Biochemist: The target is 6-carboxy-5,6,7,8-tetrahydropterin synthase from Chitinophagaceae: MILLTKIFRFEASHAIHEYPGLCKNIHGHSYKLLVSVTNIHPSEMDKKFGFVMDFKALKTLVNIHILDYFDHQLIVSKKYLKEHQNLNGLENIIVWDLEPSAENMILFIQKKLETVLPSNIKLVKLKLFETADSFIELNYD

The starting minibinder is: SNRRVIIWERDADGKEHEADLPLDEFLRLVRAADRGESIADVLRSLPSKLSAAVFTFLLRFFTRR

Co-folded model of the target and the binder:
Amino acid sequence: MILLTKIFRFEASHAIHEYPGLCKNIHGHSYKLLVSVTNIHPSEMDKKFGFVMDFKALKTLVNIHILDYFDHQLIVSKKYLKEHQNLNGLENIIVWDLEPSAENMILFIQKKLETVLPSNIKLVKLKLFETADSFIELNYD
Amino acid sequence: SNRRVIIWERDADGKEHEADLPLDEFLRLVRAADRGESIADVLRSLPSKLSAAVFTFLLRFFTRR
Repeated sequence: MILLTKIFRFEASHAIHEYPGLCKNIHGHSYKLLVSVTNIHPSEMDKKFGFVMDFKALKTLVNIHILDYFDHQLIVSKKYLKEHQNLNGLENIIVWDLEPSAENMILFIQKKLETVLPSNIKLVKLKLFETADSFIELNYD
Repeated sequence: SNRRVIIWERDADGKEHEADLPLDEFLRLVRAADRGESIADVLRSLPSKLSAAVFTFLLRFFTRR
């Protein structure tokens, strides 16, 4: 099986509501995202030339649906915003029902990509680094 | 489905910590953390057999939010 893997980077800030530690404060991360895909039903041409997916097409889909959404944004929950109403009117803010933890972020990314990827392309792995020393990886067998 | 989740951290001392869970068990932990439920109780209820080291790591990971 041939995999196509592309690496993406974005900057985002978040806060986790009612957490007693430092994560309750707004803080930022330089995220690194690895997206790995394969072709489920390659055509005869794809088999002959080893195509998984056009590299530019994968880049475009992830940039539009993931990076443009998160990059240079502050993500907070509705609960957090209720207690920090001084943030109302902030332009670069995303308000979520769930807490914007790395685990909820990778699950959001998975769901979005499964929706937008072509039907012959399978998402095989997502790997999200919140720091150089911490990642969550979602694998598809 | 055979979806799995790996959680990995390197601490300040350079020690690496890793857990490997079925996606459905990971989701139970995420939901428990979001709802303020006992992470320890969920961990004890998981079908997967967890070493003491992995149990301690996951408890820390999901309760320090």

Structural biologist: Every structure and outcome here is a computed prediction, not an experimental measurement.

Biochemist: What happens to binding when the binder carries Ile7 to Val?

Structural biologist: Binding is predicted to deteriorate, so the starting design stays. In the binder's first strand, either residue only grazes target Phe135. Valine is one carbon smaller, but the contacts don't explain the loss.

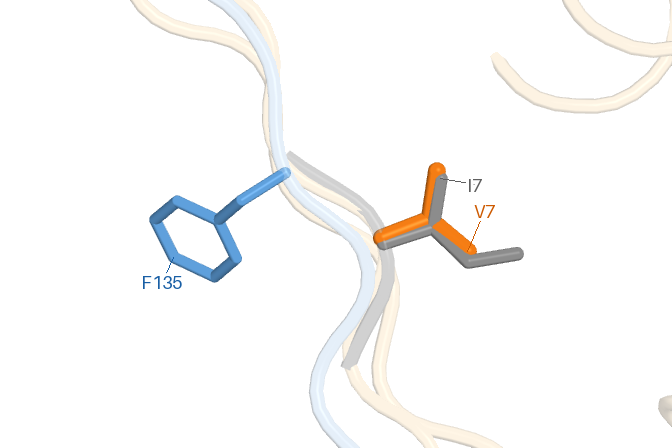
Binder Ile7 to Val beside target Phe135, with the old side chain gray, the new one orange and the target residue blue. In every panel, a dashed line is a polar contact in that particular model; the description keeps to bonds found in a majority of the models.

Biochemist: How would Arg64 to Lys alter engagement with the target?

Structural biologist: Predicted engagement is about the same, and the change isn't kept. In the binder's tail, Arg64 rests against target Tyr19 and makes a backbone hydrogen bond with it. Lysine merely brushes target Glu18, which suggests those arginine contacts are dispensable.

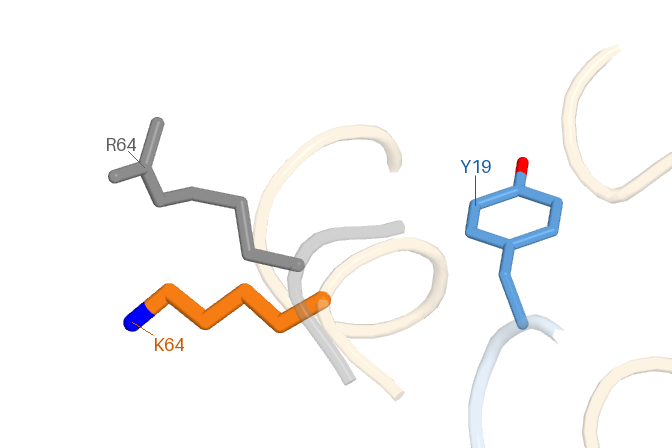
Binder Arg64 to Lys beside target Tyr19.

Biochemist: Could Arg10 to Phe weaken the interaction?

Structural biologist: Yes, it is expected to. Phenylalanine keeps this strand position's backbone hydrogen bond and packing with target Asp133, but cannot form arginine's salt bridge. Binder Asn2 and Arg3 gain contacts with the target's last three residues, apparently too little to replace the charge pair.

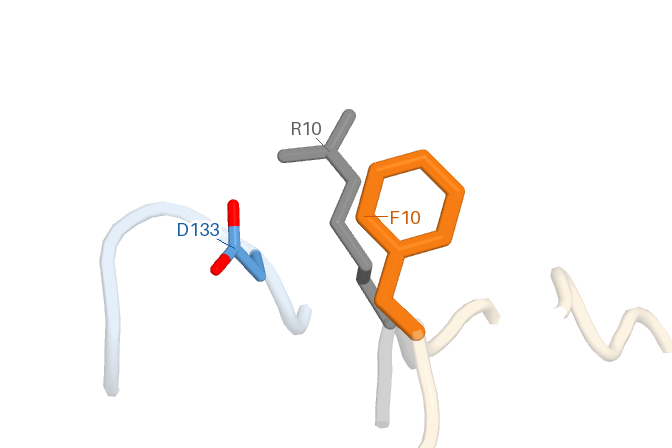
Binder Arg10 to Phe beside target Asp133.

Biochemist: Is the Glu9 to Tyr candidate likely to gain or lose affinity?

Structural biologist: It is predicted to lose a great deal. Glu9, in the first strand, lies against target Ser134. With tyrosine, the binder has no reliable placement on the target, so I can't say what the ring would touch.

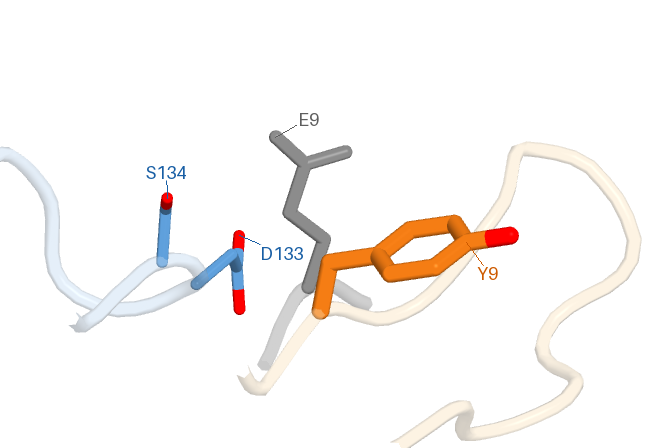
Binder Glu9 to Tyr, overlaid on the earlier design's pose, with target Asp133 and Ser134.

Biochemist: What does Arg4 to Lys do to binding?

Structural biologist: Modelled binding deteriorates. Both residues are positive, and both pair this strand's backbone with that of target Asn139. Elsewhere, binder Leu23 loses its packing against target Leu138, and binder Arg64 its hydrogen bond to target Tyr19, so the effect may be indirect.

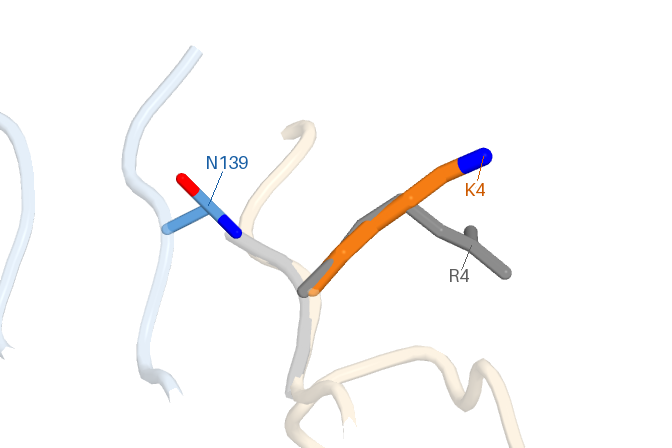
Binder Arg4 to Lys beside target Asn139.

Biochemist: How would Trp8 to Tyr affect engagement?

Structural biologist: It sharply weakens predicted engagement. From the first strand, Trp8 covers target Asp133, Ser134 and Phe135, and their backbones hydrogen-bond at Phe135. The tyrosine candidate finds no convincing pose, perhaps because one ring can't cover what tryptophan's two do.

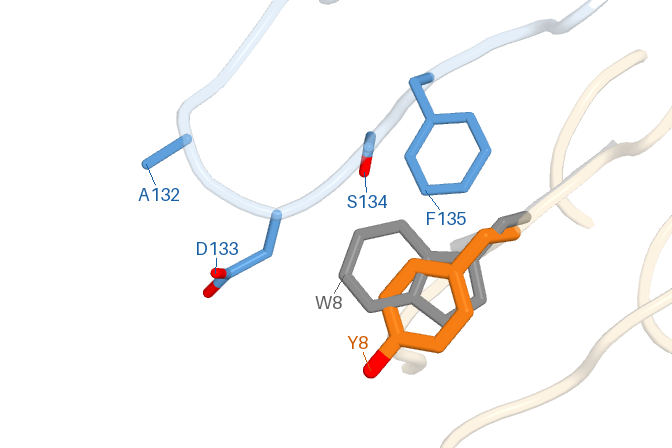
Binder Trp8 to Tyr beside target residues Ala132 through Phe135.

Biochemist: Could Ile6 to Thr weaken the interaction?

Structural biologist: Unlikely; it is predicted to strengthen it, making this the best design so far. The strand keeps its backbone hydrogen bond with target Glu137, while isoleucine's packing against that residue goes. Threonine retains the beta-branched shape that strands favor, and its hydroxyl may suit a charged neighbor better.

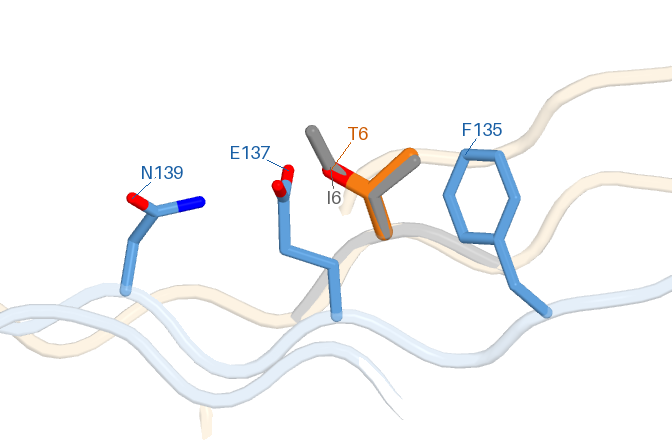
Binder Ile6 to Thr with target Phe135, Glu137 and Asn139.

Biochemist: With Thr6 carried forward, does Leu27 to Trp gain or lose affinity?

Structural biologist: It is expected to lose affinity. Both side chains reach from the binder's first helix to target Leu107. Tryptophan finds no additional partner, so its bulk may simply fit less well than leucine against leucine.

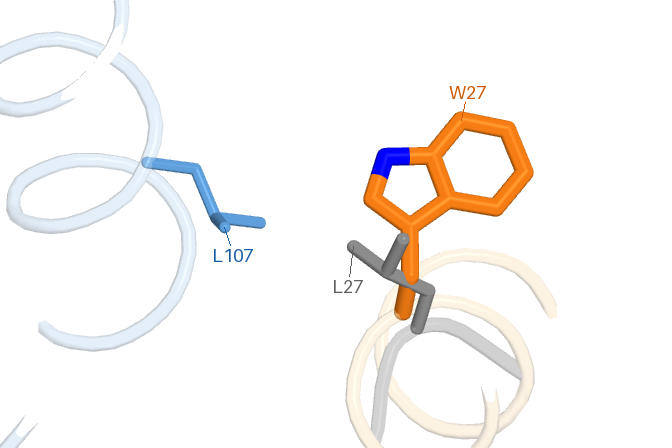
Binder Leu27 to Trp beside target Leu107.

Biochemist: What happens to binding with Asp34 to Asn?

Structural biologist: Predicted binding falls far below that of the best design so far, so Asp34 stays. Asparagine removes a negative charge from the first helix, keeps the hydrogen bond to target Asn104 and adds packing against target Leu98. Those contacts don't account for the drop.

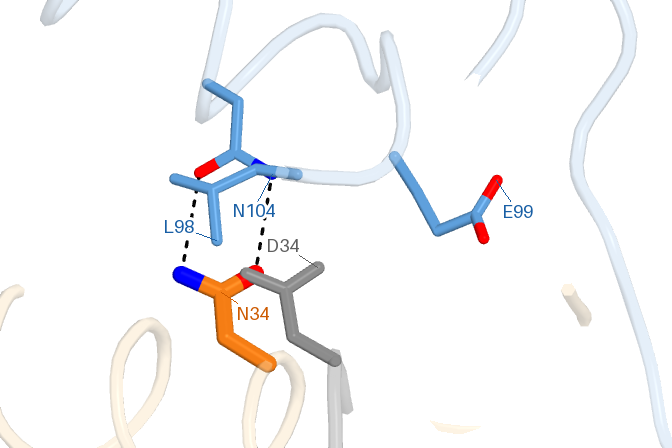
Binder Asp34 to Asn with target Leu98, Glu99 and Asn104.

Biochemist: How would engagement respond to Glu9 to Lys?

Structural biologist: It weakens greatly in the prediction. Glutamate sits against target Ser134, whereas the lysine candidate cannot be placed with confidence. Since tyrosine fares similarly, this position may need glutamate's charge or shape, though no salt bridge to the target appears.

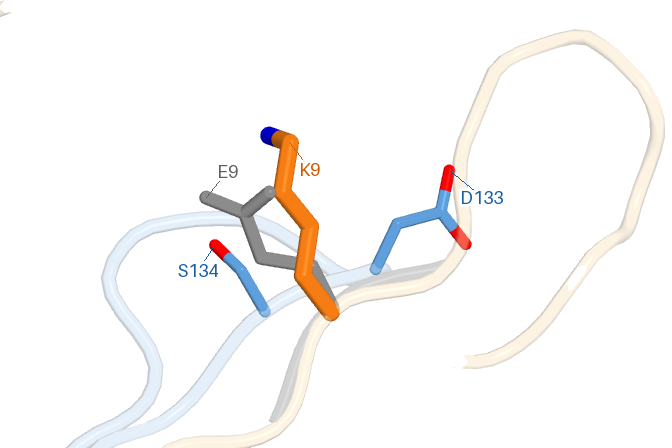
Binder Glu9 to Lys with target Asp133 and Ser134.

Biochemist: Might Thr6 to Tyr weaken the interaction?

Structural biologist: Yes, the computed interaction is much weaker. Tyrosine keeps the backbone bond to target Glu137 and adds contact with target Phe135, but binder Glu9 no longer packs against target Ser134. Taking isoleucine into account too, I infer that a small polar residue fits best here.

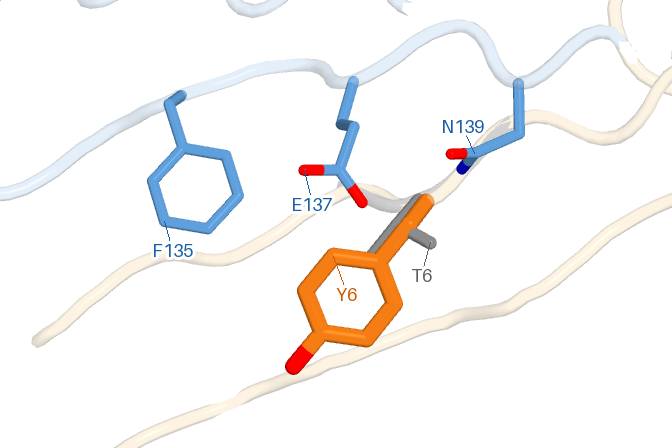
Binder Thr6 to Tyr with target Phe135, Glu137 and Asn139.

Biochemist: Would you expect Asp34 to Leu to gain or lose affinity?

Structural biologist: A large loss is predicted, with no dependable bound arrangement. Leucine is close to aspartate in size, but its side chain cannot hydrogen-bond to target Asn104. That may contribute, although asparagine shows that keeping the bond is no guarantee.

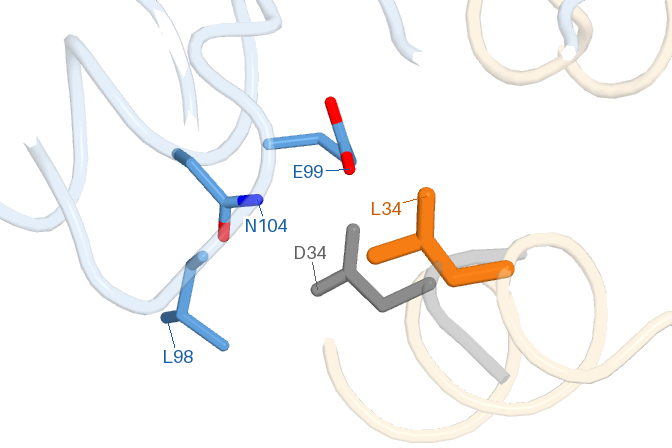
Binder Asp34 to Leu, overlaid on the earlier design's pose, with target Leu98, Glu99 and Asn104.

Biochemist: What becomes of binding with Trp8 to Phe?

Structural biologist: It is predicted to deteriorate severely. Phenylalanine keeps the backbone bond and the packing against target Asp133 and Phe135, but loses Ser134. Binder Arg64 and Arg65 also lose contacts with target Tyr19. Again, a smaller aromatic side chain seems insufficient to seat the binder.

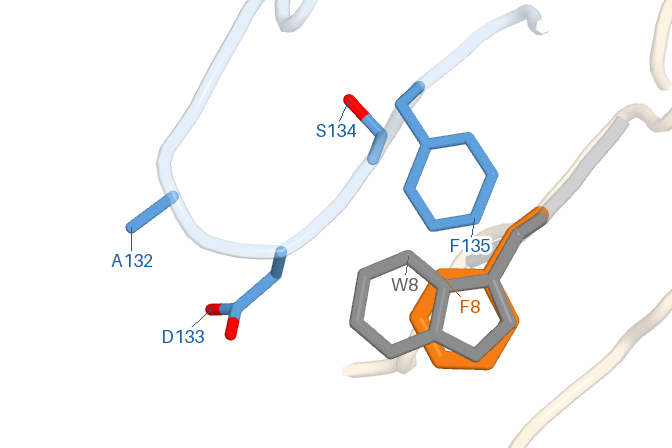
Binder Trp8 to Phe beside target residues Ala132 through Phe135.

Biochemist: How would Leu59 to Arg alter engagement?

Structural biologist: It strengthens modelled engagement, and joins Thr6 in the best design so far. Neither residue, in the binder's third helix, makes lasting contact with the target, so the interface offers no explanation. An effect on the binder's own fold or overall charge is possible.

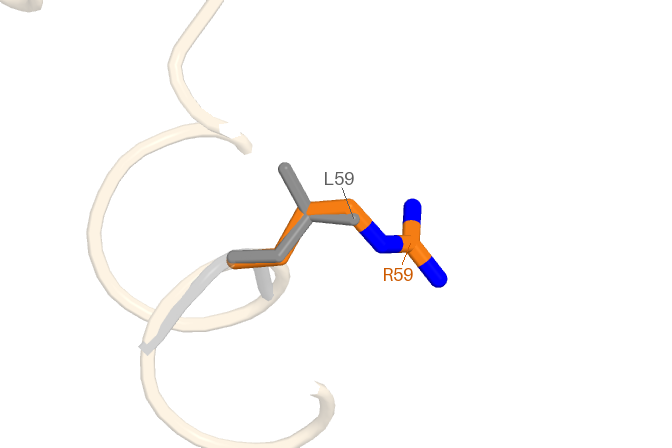
Binder Leu59 to Arg, with no target residue near enough to be drawn.

Biochemist: On that design, could Val5 to His weaken the interaction?

Structural biologist: Yes, drastically, according to the prediction. Val5, in the first strand, only skims target Ile136, Glu137 and Leu138, yet histidine leaves no trustworthy pose. A larger, more polar residue may disturb how the strand sits.

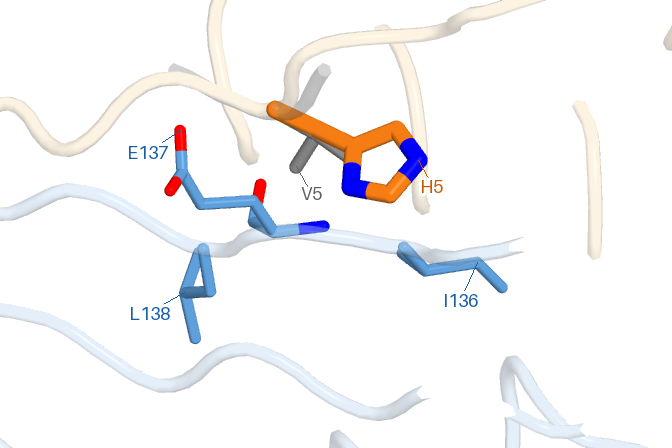
Binder Val5 to His, overlaid on the earlier design's pose, with target Ile136, Glu137 and Leu138.

Biochemist: Is affinity likely to rise or fall with Trp8 to Arg?

Structural biologist: Computed affinity falls steeply. Tryptophan spans target Asp133 through Phe135, while the arginine candidate has no clear placement, despite the chance of pairing with Asp133. All three replacements point toward a need for the broad indole ring.

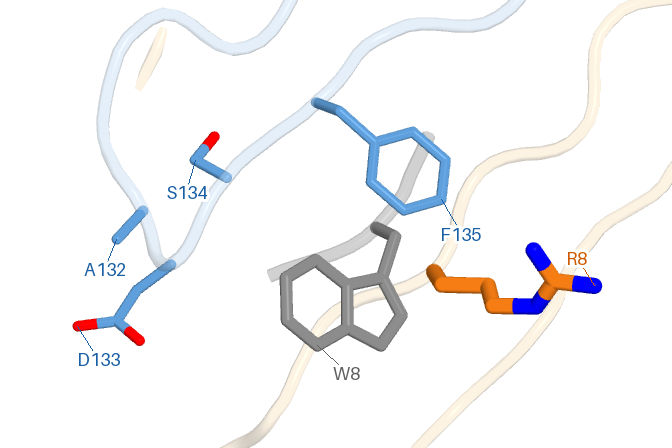
Binder Trp8 to Arg, overlaid on the earlier design's pose, with target Ala132 through Phe135.

Biochemist: What happens when the binder carries Arg65 to Tyr?

Structural biologist: Binding is expected to deteriorate greatly. Arg65, at the tip of the tail, has packing and a backbone hydrogen bond with target Tyr19, plus a salt bridge to target Glu103. No credible complex emerges with tyrosine, possibly because the tail loses positive charge near that glutamate.

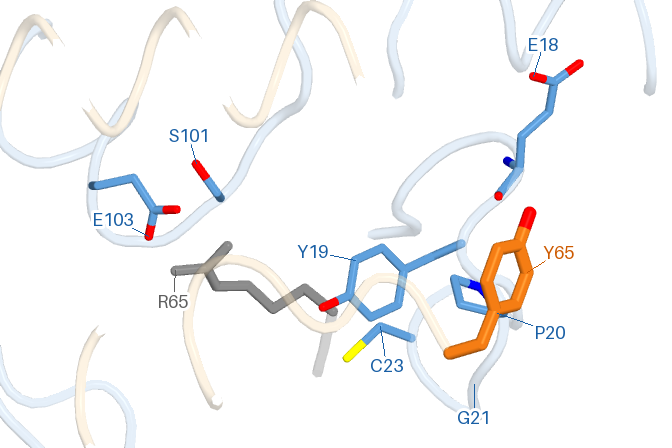
Binder Arg65 to Tyr, overlaid on the earlier design's pose, with target residues including Tyr19 and Glu103.

Biochemist: How would Asp34 to Asn affect engagement now that Arg59 is present?

Structural biologist: It strengthens predicted engagement, and this becomes the best design so far. As before, asparagine keeps the hydrogen bond to target Asn104 and adds packing against Leu98. This time binder Val5 also settles against target Leu138, and binder Val30 against target Leu107. Meanwhile, binder Leu23 loses its contact with target Leu138, and binder Arg65 those with target Tyr19.

Only Arg59 separates this candidate from the earlier Asn34 one. It may let the binder sit a little differently, but the contacts don't establish why the outcome reverses.

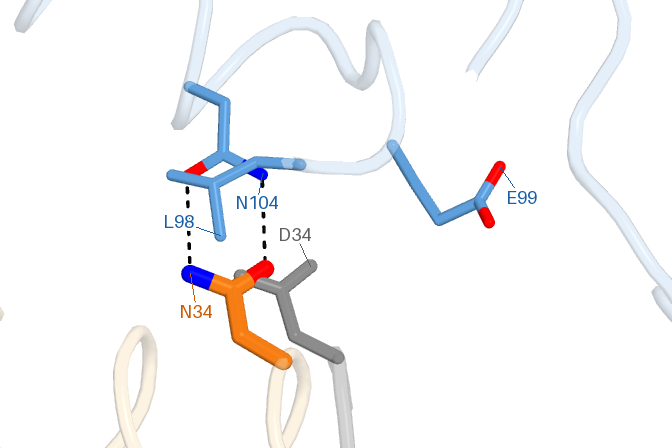
Binder Asp34 to Asn with target Leu98, Glu99 and Asn104.

Biochemist: Could Phe62 to Ile weaken the interaction?

Structural biologist: Yes, a much weaker interaction is predicted, so Phe62 stays. Its place in the third helix puts it against target Glu103, and with isoleucine the binder's placement becomes uncertain. A shorter, beta-branched side chain may lack the reach, and generally suits a helix less well.

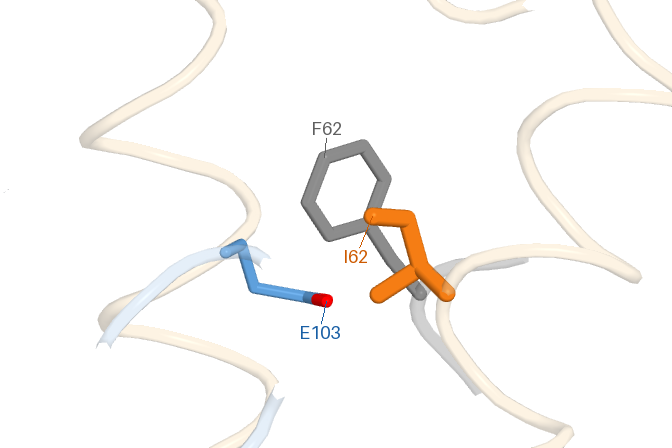
Binder Phe62 to Ile beside target Glu103.

Biochemist: Which design comes out best overall?

Structural biologist: The one combining Ile6 to Thr, Leu59 to Arg and Asp34 to Asn. It is predicted to bind far better than the start, with a confidently modelled interface. Its sequence is: SNRRVTIWERDADGKEHEADLPLDEFLRLVRAANRGESIADVLRSLPSKLSAAVFTFLRRFFTRR

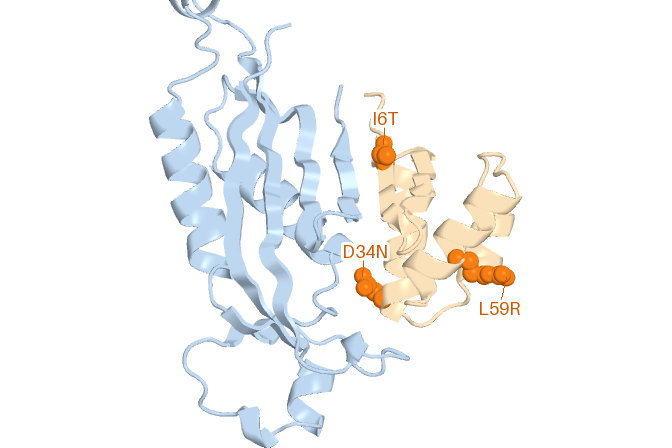
The whole final complex, with the target pale blue, the binder pale orange and the side chains that differ from the start as orange spheres.

Biochemist: So what does this target want from a binder?

Structural biologist: The predictions favor a strand that pairs with the target's backbone, through binder Arg4, Thr6, Trp8 and Arg10 opposite target Asn139, Glu137, Phe135 and Asp133. Along it, they prefer a small polar side chain at 6, tryptophan's broad ring at 8 and a positive charge at 10, with Arg4, Val5, Ile7 and Glu9 retained.

From the helices, binder Phe26, Leu27, Val30, Phe61 and Phe62 supply nonpolar packing over target Glu103, Leu107 and Ile136, though only positions 27 and 62 are probed. Position 34 favors a hydrogen-bonding partner for target Asn104: aspartate when the binder has Leu59, asparagine when it has Arg59. The tail appears to favor positive charge near target Tyr19 and Glu103, with lysine tolerated at 64.

The predictions argue against adding bulk at binder positions 5, 6 or 27, replacing the rings of Trp8 or Phe62, reversing the charge of Glu9, or trading Glu9, Arg10 or Arg65 for an aromatic residue.